Substitutions in a minibinder against a Streptomyces L7/L12 domain protein

Target, a ribosomal protein L7/L12 C-terminal domain-containing protein from Streptomyces: MSGSKQQIALVTPVAAEVQQEAHAFVADGREAKAVKCLRKATGLGLPEAQAALQLLRSGKALPVDYPQALENLEALDSDLMGELASLLAEGHSVKAVKVLRERMDLSLTSGYRLVKQLEDREAS

Starting binder, 63 residues: VSSRKLSKRELQRRLYRKFLNRLPADNGADGMSPAEMYAMFRDLFRKFEKEGLSQEARFDFFA

Structure prediction before any mutation:
Amino acid sequence: MSGSKQQIALVTPVAAEVQQEAHAFVADGREAKAVKCLRKATGLGLPEAQAALQLLRSGKALPVDYPQALENLEALDSDLMGELASLLAEGHSVKAVKVLRERMDLSLTSGYRLVKQLEDREAS
Amino acid sequence: VSSRKLSKRELQRRLYRKFLNRLPADNGADGMSPAEMYAMFRDLFRKFEKEGLSQEARFDFFA
Repeated sequence: MSGSKQQIALVTPVAAEVQQEAHAFVADGREAKAVKCLRKATGLGLPEAQAALQLLRSGKALPVDYPQALENLEALDSDLMGELASLLAEGHSVKAVKVLRERMDLSLTSGYRLVKQLEDREAS
Repeated sequence: VSSRKLSKRELQRRLYRKFLNRLPADNGADGMSPAEMYAMFRDLFRKFEKEGLSQEARFDFFA
């Protein structure tokens, strides 16, 4: 799957024990179960969950929480991260969610949660 | 232009329906409980009000 699906996976938290379970399914030759496990934990569509599994198989870790997902977002697109922070500083949180979702092709909940995490970080 | 404004209650109901239509079909709102989904929607609706979004912009947000 293309790099945009992998980018979505890199900003979608997966608890460490779920990542371990996915690894165990792959080791057992049960790739379809590994993908199903990731889909259940994340709400990702099939292509995005397959990209997530591909990252794990390549030896990369997925983020385990939203703080790590935000760090990955900044590494992937620092200009976007700056734009989101500027929108939040101006009180335009709804627009920040829309911009993030459109740029990254994220679900409503993923976009909302990432912006919420950034908003909470900036408020602290 | 005739008034196309919905009452706040009717606007909230229609927006909530659109919100639900945007959730993943297989496992709800990325593993959110029904209470968490509603809390997210209420937070978004409050933000729409606070940030002065037009009715059209609110529906477009969920499009």

The largely helical site includes the target's Arg39 to Gly43, Gly91 to Arg101 and Ser107 to Lys116. All structures and binding effects here come from computation, not measurement. Each variant is made from, and compared with, the best design so far, called the template.

1. Problem: Is M32H/M40F something I'd regret ordering? Solution: Probably; predicted binding gets much worse. The binder's loop residue Met32 rests on target Thr109 and Arg113, whereas His32 only grazes Arg113. In helix 2, Phe40 keeps methionine's partners, target Leu108, Thr109 and Tyr112, but binder Lys47 replaces Asp43 in packing against Tyr112. Rigid rings may fit here less well than flexible methionines.

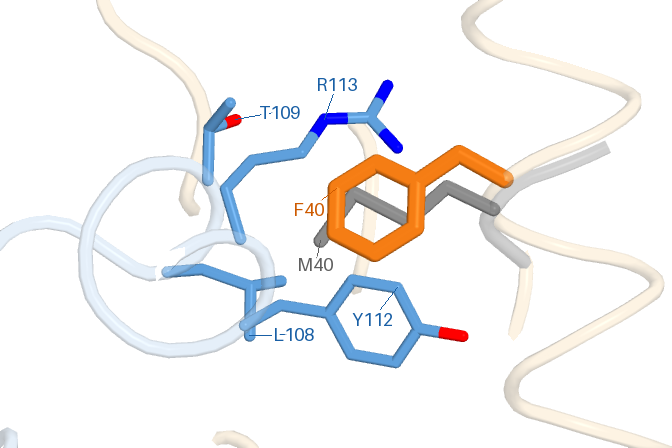
M40F beside target Leu108, Thr109, Tyr112 and Arg113, with the old side chain gray, the new one orange and target residues blue. Here and below, any dashes link polar atoms that lie close in one sampled model; the discussion ignores those that don't recur across predictions.

2. Problem: How does D26K/E51D rate as a modification? Solution: Very harmful, by prediction. No reliable pose emerges. In the template, Asp26 in helix 1 brushes target Arg39, while Glu51 in helix 2 lies along target Gly91 to Val94, hydrogen bonding to Ser93 and the backbone of Ser93 and Val94. Aspartate may be too short for those bonds, and Lys26 may dislike this basic surface.

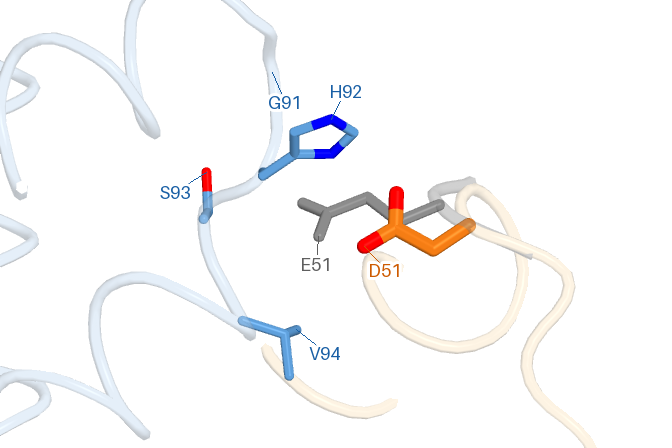
E51D with target Gly91, His92, Ser93 and Val94.

3. Problem: In the model, does D30Y/D60W/F62V tighten or loosen the complex? Solution: It loosens it greatly, and the binder cannot be placed with confidence. The template's loop residue Asp30 contacts target Thr109; in helix 3, Asp60 skims target Lys98 and Phe62 covers Leu108. Shrinking Phe62 or adding bulky rings could each be responsible.

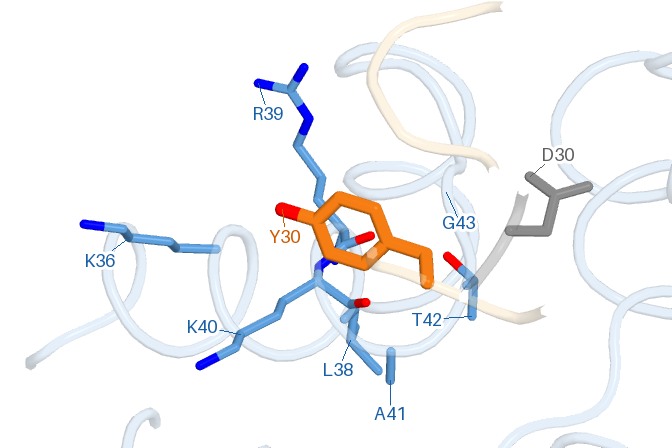
D30Y, laid onto the earlier design's pose, with target Lys36 and Leu38 to Gly43.

4. Problem: Would the binder do better or worse after D30S/F61M/F62M? Solution: Worse, the model suggests. Ser30 leaves target Thr109 and just reaches Thr42. Met61 keeps target Val94 and Val97, adds Lys98 and bonds through its backbone to Arg101, but loses Leu108, which Met62 hardly reaches. Although binder Leu44 picks up Leu108, two phenylalanines probably cover it better.

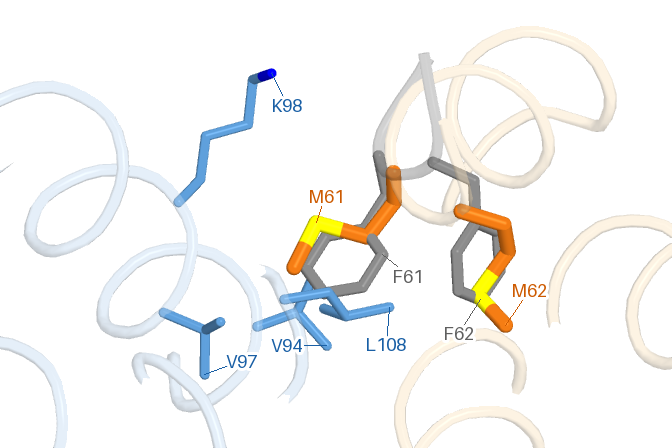
F61M/F62M with target Val94, Val97, Lys98 and Leu108.

5. Problem: Would I regret ordering S3Y/G31R? Solution: No, predicted binding improves. Position 3, near the binder's N-terminus, makes no lasting contact before or after. In the loop, Gly31 has no partner, but Arg31 reaches target Ala41. That extra reach plausibly helps, though it is not tested alone. This variant becomes the template.

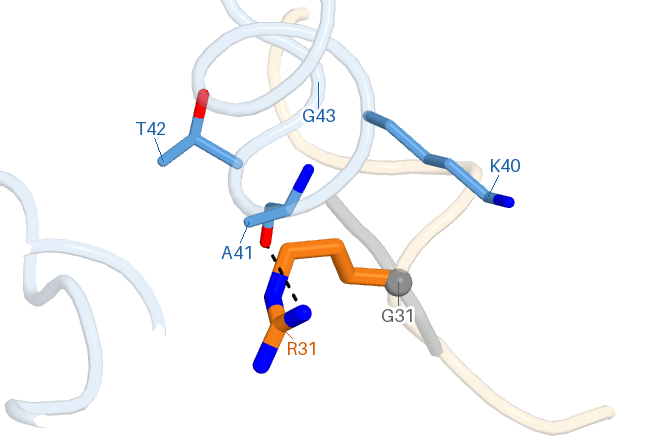
G31R with target Lys40, Ala41, Thr42 and Gly43.

6. Problem: How does R42D/L53I/R58Q rate? Solution: Neutral, most likely, in the model. Binder positions 42 (helix 2) and 58 (helix 3) stay clear of the target. Loop residue Ile53 sits against target Val94, which Leu53 only brushes in this template, and binder Asp30 gains contacts with Ser107, Thr109 and the Ser110 backbone. These additions bring no clear benefit, and the template stays.

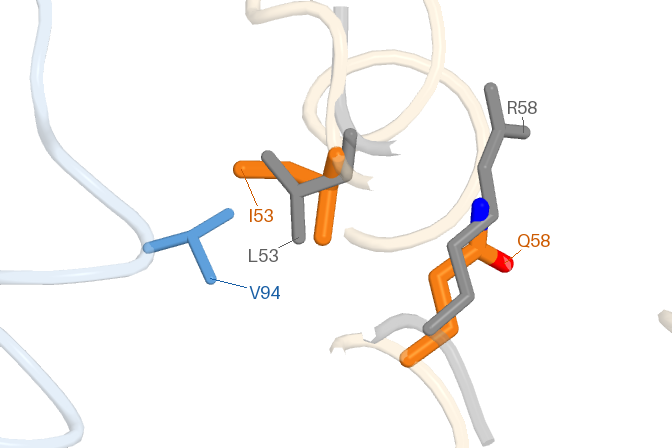
L53I/R58Q with target Val94.

7. Problem: Does P24A/D30P/K47A tighten or loosen the modelled complex? Solution: It tightens it. Position 24 in helix 1 remains out of contact. Pro30 lightly touches target Thr42 and Gly43, where the template's Asp30 has no steady partner. Ala47 in helix 2 gives up a salt bridge to target Glu119 and skims Ser93 and Val94, while binder Arg22 settles against Leu108. Proline may steady the loop, but the credit cannot be divided. All three substitutions enter the template.

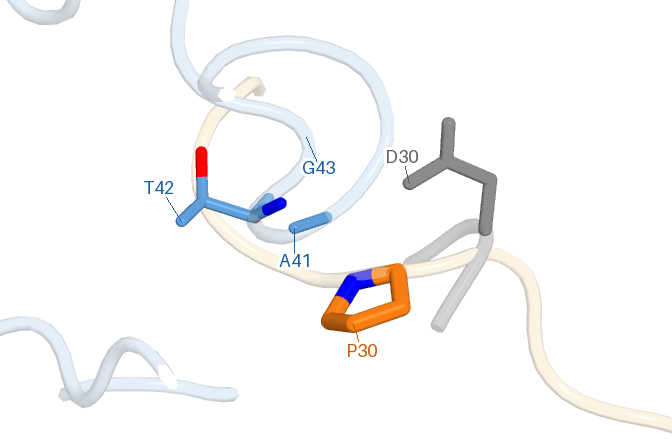
D30P with target Ala41, Thr42 and Gly43.

8. Problem: Is binding expected to be better or worse after E51T/L53V? Solution: Worse. Thr51 loses glutamate's hydrogen bonds to target Ser93 and Val94 and merely grazes Gly91 and His92. Val53 drops the contact that Leu53 now makes with Val94. Both replacements seem too short to span the gap.

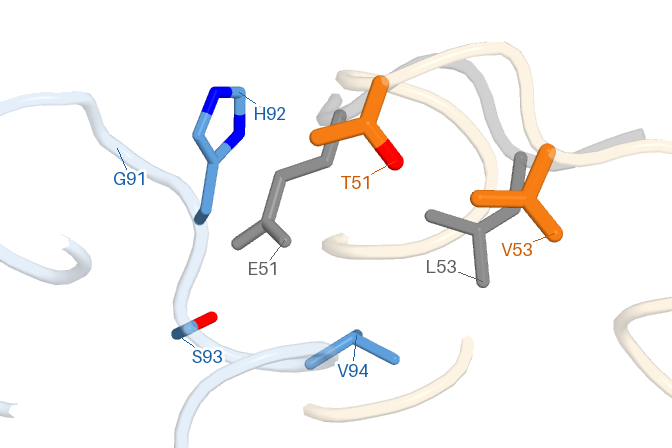
E51T/L53V with target Gly91, His92, Ser93 and Val94.

9. Problem: Is L44G/F61L an order I'd regret? Solution: Probably; predicted binding falls sharply, with no dependable pose. In the template, Leu44 meets target Tyr112 and Phe61 spans Val94, Val97 and Leu108. Both substitutions remove hydrophobic bulk, and glycine may also destabilize helix 2.

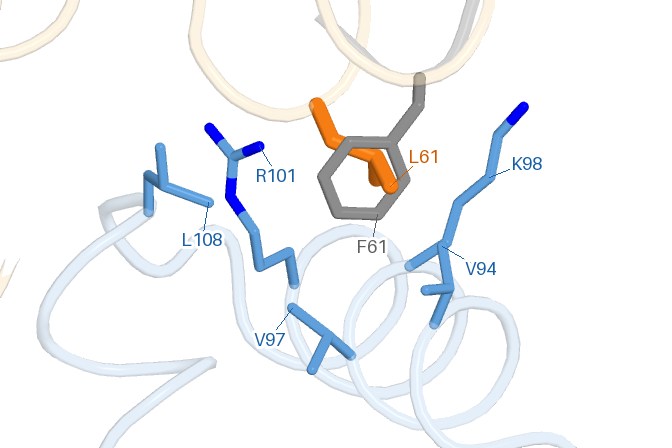
F61L with target Val94, Val97, Lys98, Arg101 and Leu108.

10. Problem: What rating does D26L/L44M earn? Solution: Strongly harmful, according to the model. Asp26 now lies against target Ser107 and hydrogen bonds to the Leu108 backbone; Leu26 cannot make that bond and only skims Ser107 and Thr109. Met44 keeps target Tyr112 and adds Leu108, while binder Met40 trades Leu108 for Arg113. The lost polar anchor is a likely cause, though the repacking may contribute.

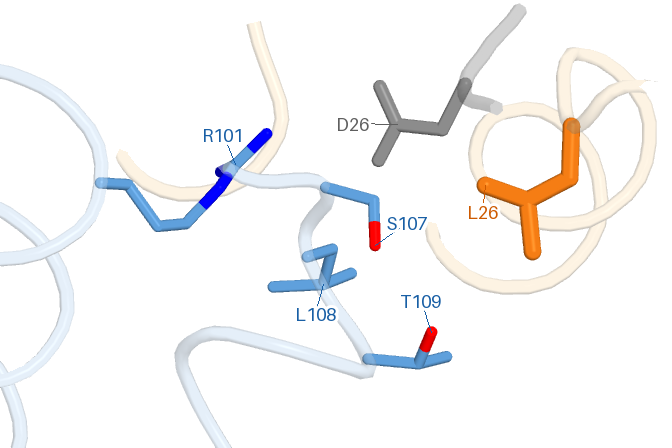
D26L with target Arg101, Ser107, Leu108 and Thr109.

11. Problem: Does K5H/N21R tighten or loosen the computed complex? Solution: Neither; it is about the same. Binder positions 5, near the N-terminus, and 21, in helix 1, have no lasting target contact with either side chain, which fits the result. The template is retained.

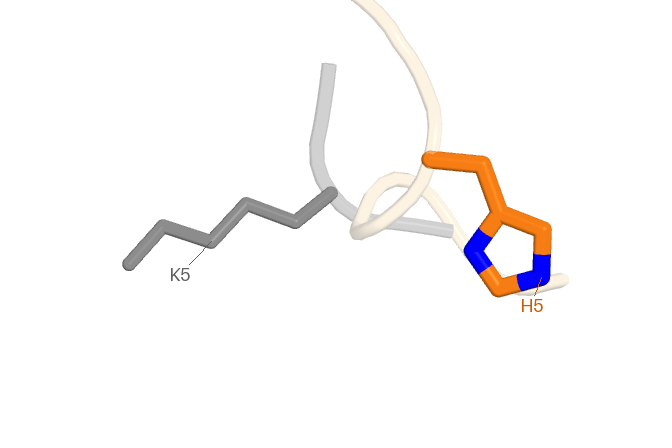
K5H, with the old binder laid onto the new pose and no target residue close enough to draw.

12. Problem: Would binding be better or worse after R22W/A29Q? Solution: Much worse, by prediction. In helix 1, Arg22 contacts target Leu108 near the like-charged Arg101; Trp22 lies against both and Ser107. Loop residue Gln29 brushes target Thr42, Gly43 and Thr109, as alanine does. Binder Asp26, however, loses its Ser107 contact and its bond to the Leu108 backbone, suggesting that the indole crowds it out.

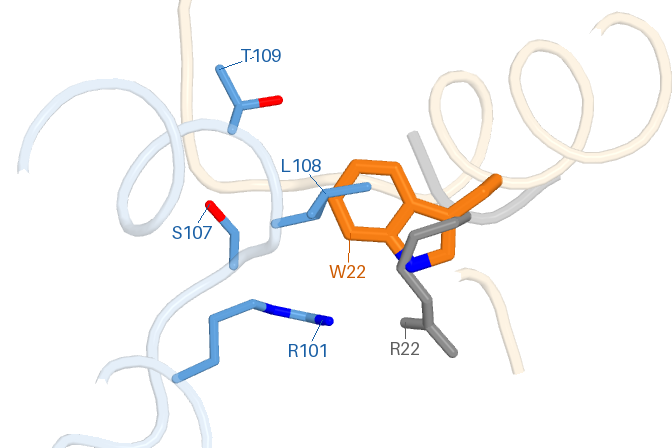
R22W with target Arg101, Ser107, Leu108 and Thr109.

13. Problem: Might I regret ordering D26A/E51P? Solution: Probably; computed binding is far worse, and no trustworthy pose is found. Neither new side chain can supply the template's hydrogen bonds, from Asp26 to target Leu108 and from Glu51 to Ser93 and Val94. Proline may also distort helix 2.

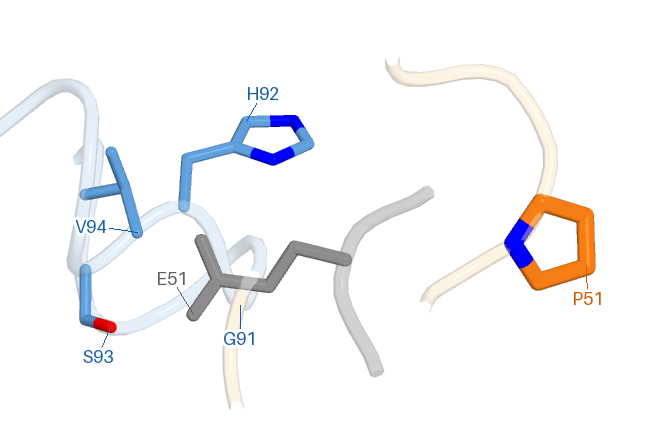
E51P, laid onto the earlier design's pose, with target Gly91 to Val94.

14. Problem: How should G28A/A29L be rated? Solution: Beneficial, most likely, in the model. In the loop, Ala28 exchanges glycine's backbone hydrogen bond with target Gly43 for a light touch on Thr109. Leu29 loses alanine's glancing contacts, while binder Arg31 gains target Thr42. The contacts do not clearly explain the gain; a better loop shape is one possibility. This becomes the template.

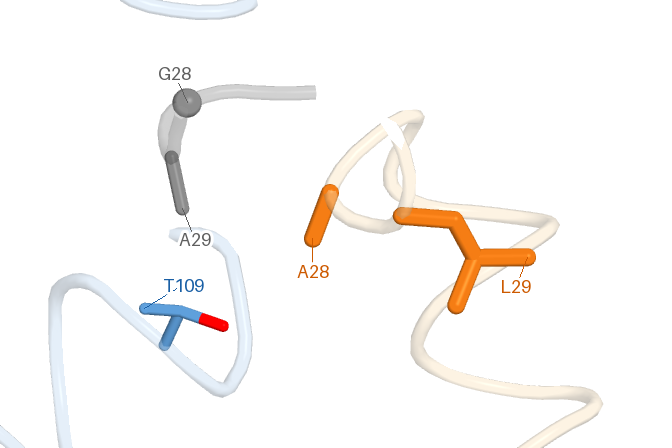
G28A/A29L, with the old binder laid onto the new pose, beside target Thr109.

15. Problem: In the model, is the complex tighter or looser with R22L/M32L/A47Q? Solution: Much looser. Leu22 keeps target Leu108 and removes the like-charge pairing with Arg101. Leu32 skims Thr109 and Arg113, as Met32 now does. Gln47 adds a hydrogen bond to target Ser93, and binder Arg31 gains Gly43. These seemingly favorable contacts leave the loss unexplained.

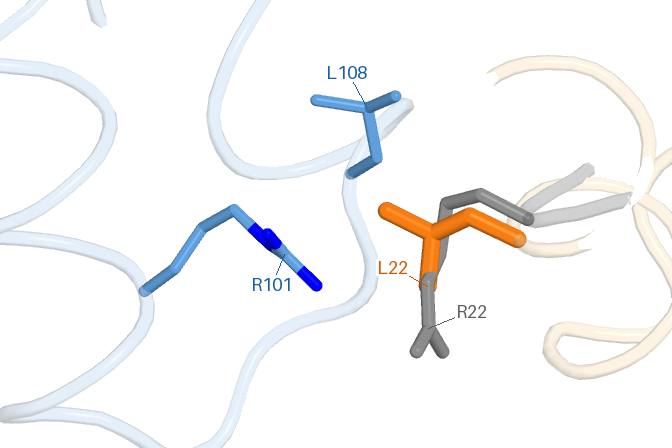
R22L with target Arg101 and Leu108.

16. Problem: Does the binder fare better or worse after F48N/F62E? Solution: Far worse, the prediction says. Phe48 in helix 2 covers target Val94 and Phe62 covers Leu108; neither polar replacement holds a contact. The pose shifts: the binder's loop gains contacts with Thr109 and Arg113, but Leu44 leaves target Tyr112 and Glu51 leaves Gly91 and His92. The hydrophobic patch appears to need nonpolar partners.

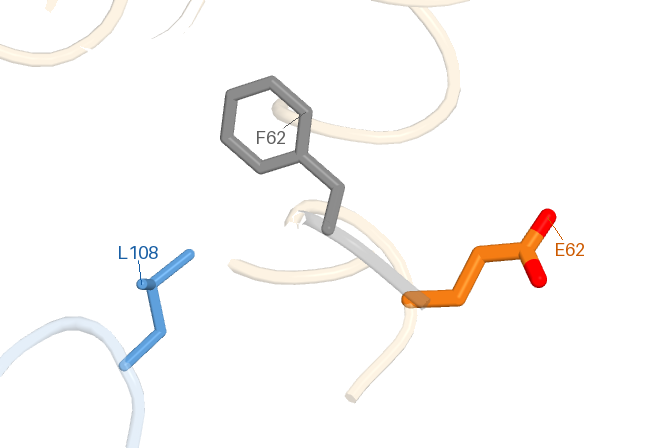
F62E with target Leu108.

17. Problem: Is N27L/A47H something I'd regret ordering? Solution: Probably; modelled binding gets worse. Loop position 27 grazes target Gly43 either way. His47 presses on target Ser93, and binder Glu51 loses its hydrogen bond to that side chain and its contact with Gly91. The larger residue may be intruding on the glutamate's site.

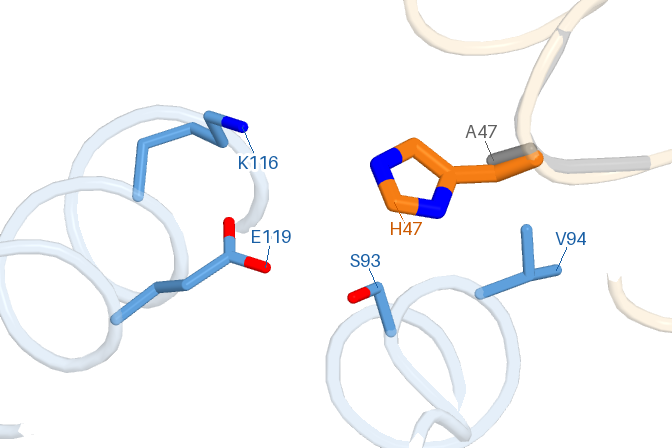
A47H with target Ser93, Val94, Lys116 and Glu119.

The best design is variant 14, which carries S3Y/P24A/G28A/A29L/D30P/G31R/K47A and is predicted, with a confidently modelled interface, to bind far better than the starting binder.

Final binder: VSYRKLSKRELQRRLYRKFLNRLAADNALPRMSPAEMYAMFRDLFRAFEKEGLSQEARFDFFA

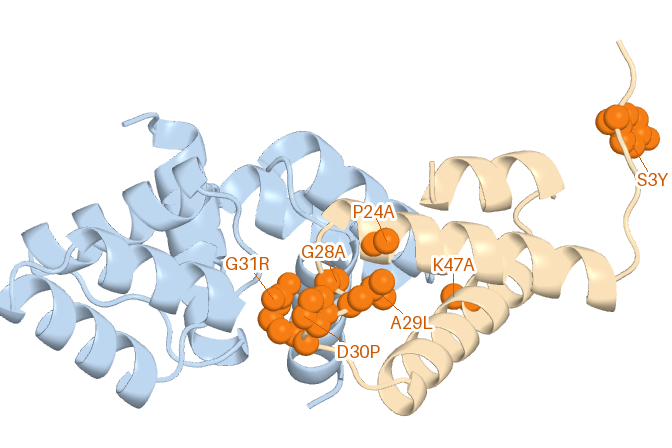
The whole final complex, target pale blue and binder pale orange, with side chains that differ from the start as orange spheres.

What does this target want? Since substitutions always come in groups, preferences at single positions are inferences. The predictions favor hydrophobic cover for target Val94, Val97, Leu108 and Tyr112, supplied by binder Phe19, Met40, Leu44, Phe48, Phe61 and Phe62. Around that core they favor acidic side chains: Glu51 reaching target Ser93 and the Ser93 and Val94 backbone, Asp26 bonding to the Leu108 backbone, and Asp43 pairing with Tyr112 and Lys116.

They also favor a small residue at binder position 47, keeping Arg22 and Met32, and a loop with Ala28, Leu29, Pro30 and Arg31, the last bonding to the target's Lys40 backbone and resting on Thr42. They argue against shortening Glu51, replacing Asp26, making the core smaller or polar, and adding bulk at 22 or 47, where a new contact can cost an existing hydrogen bond.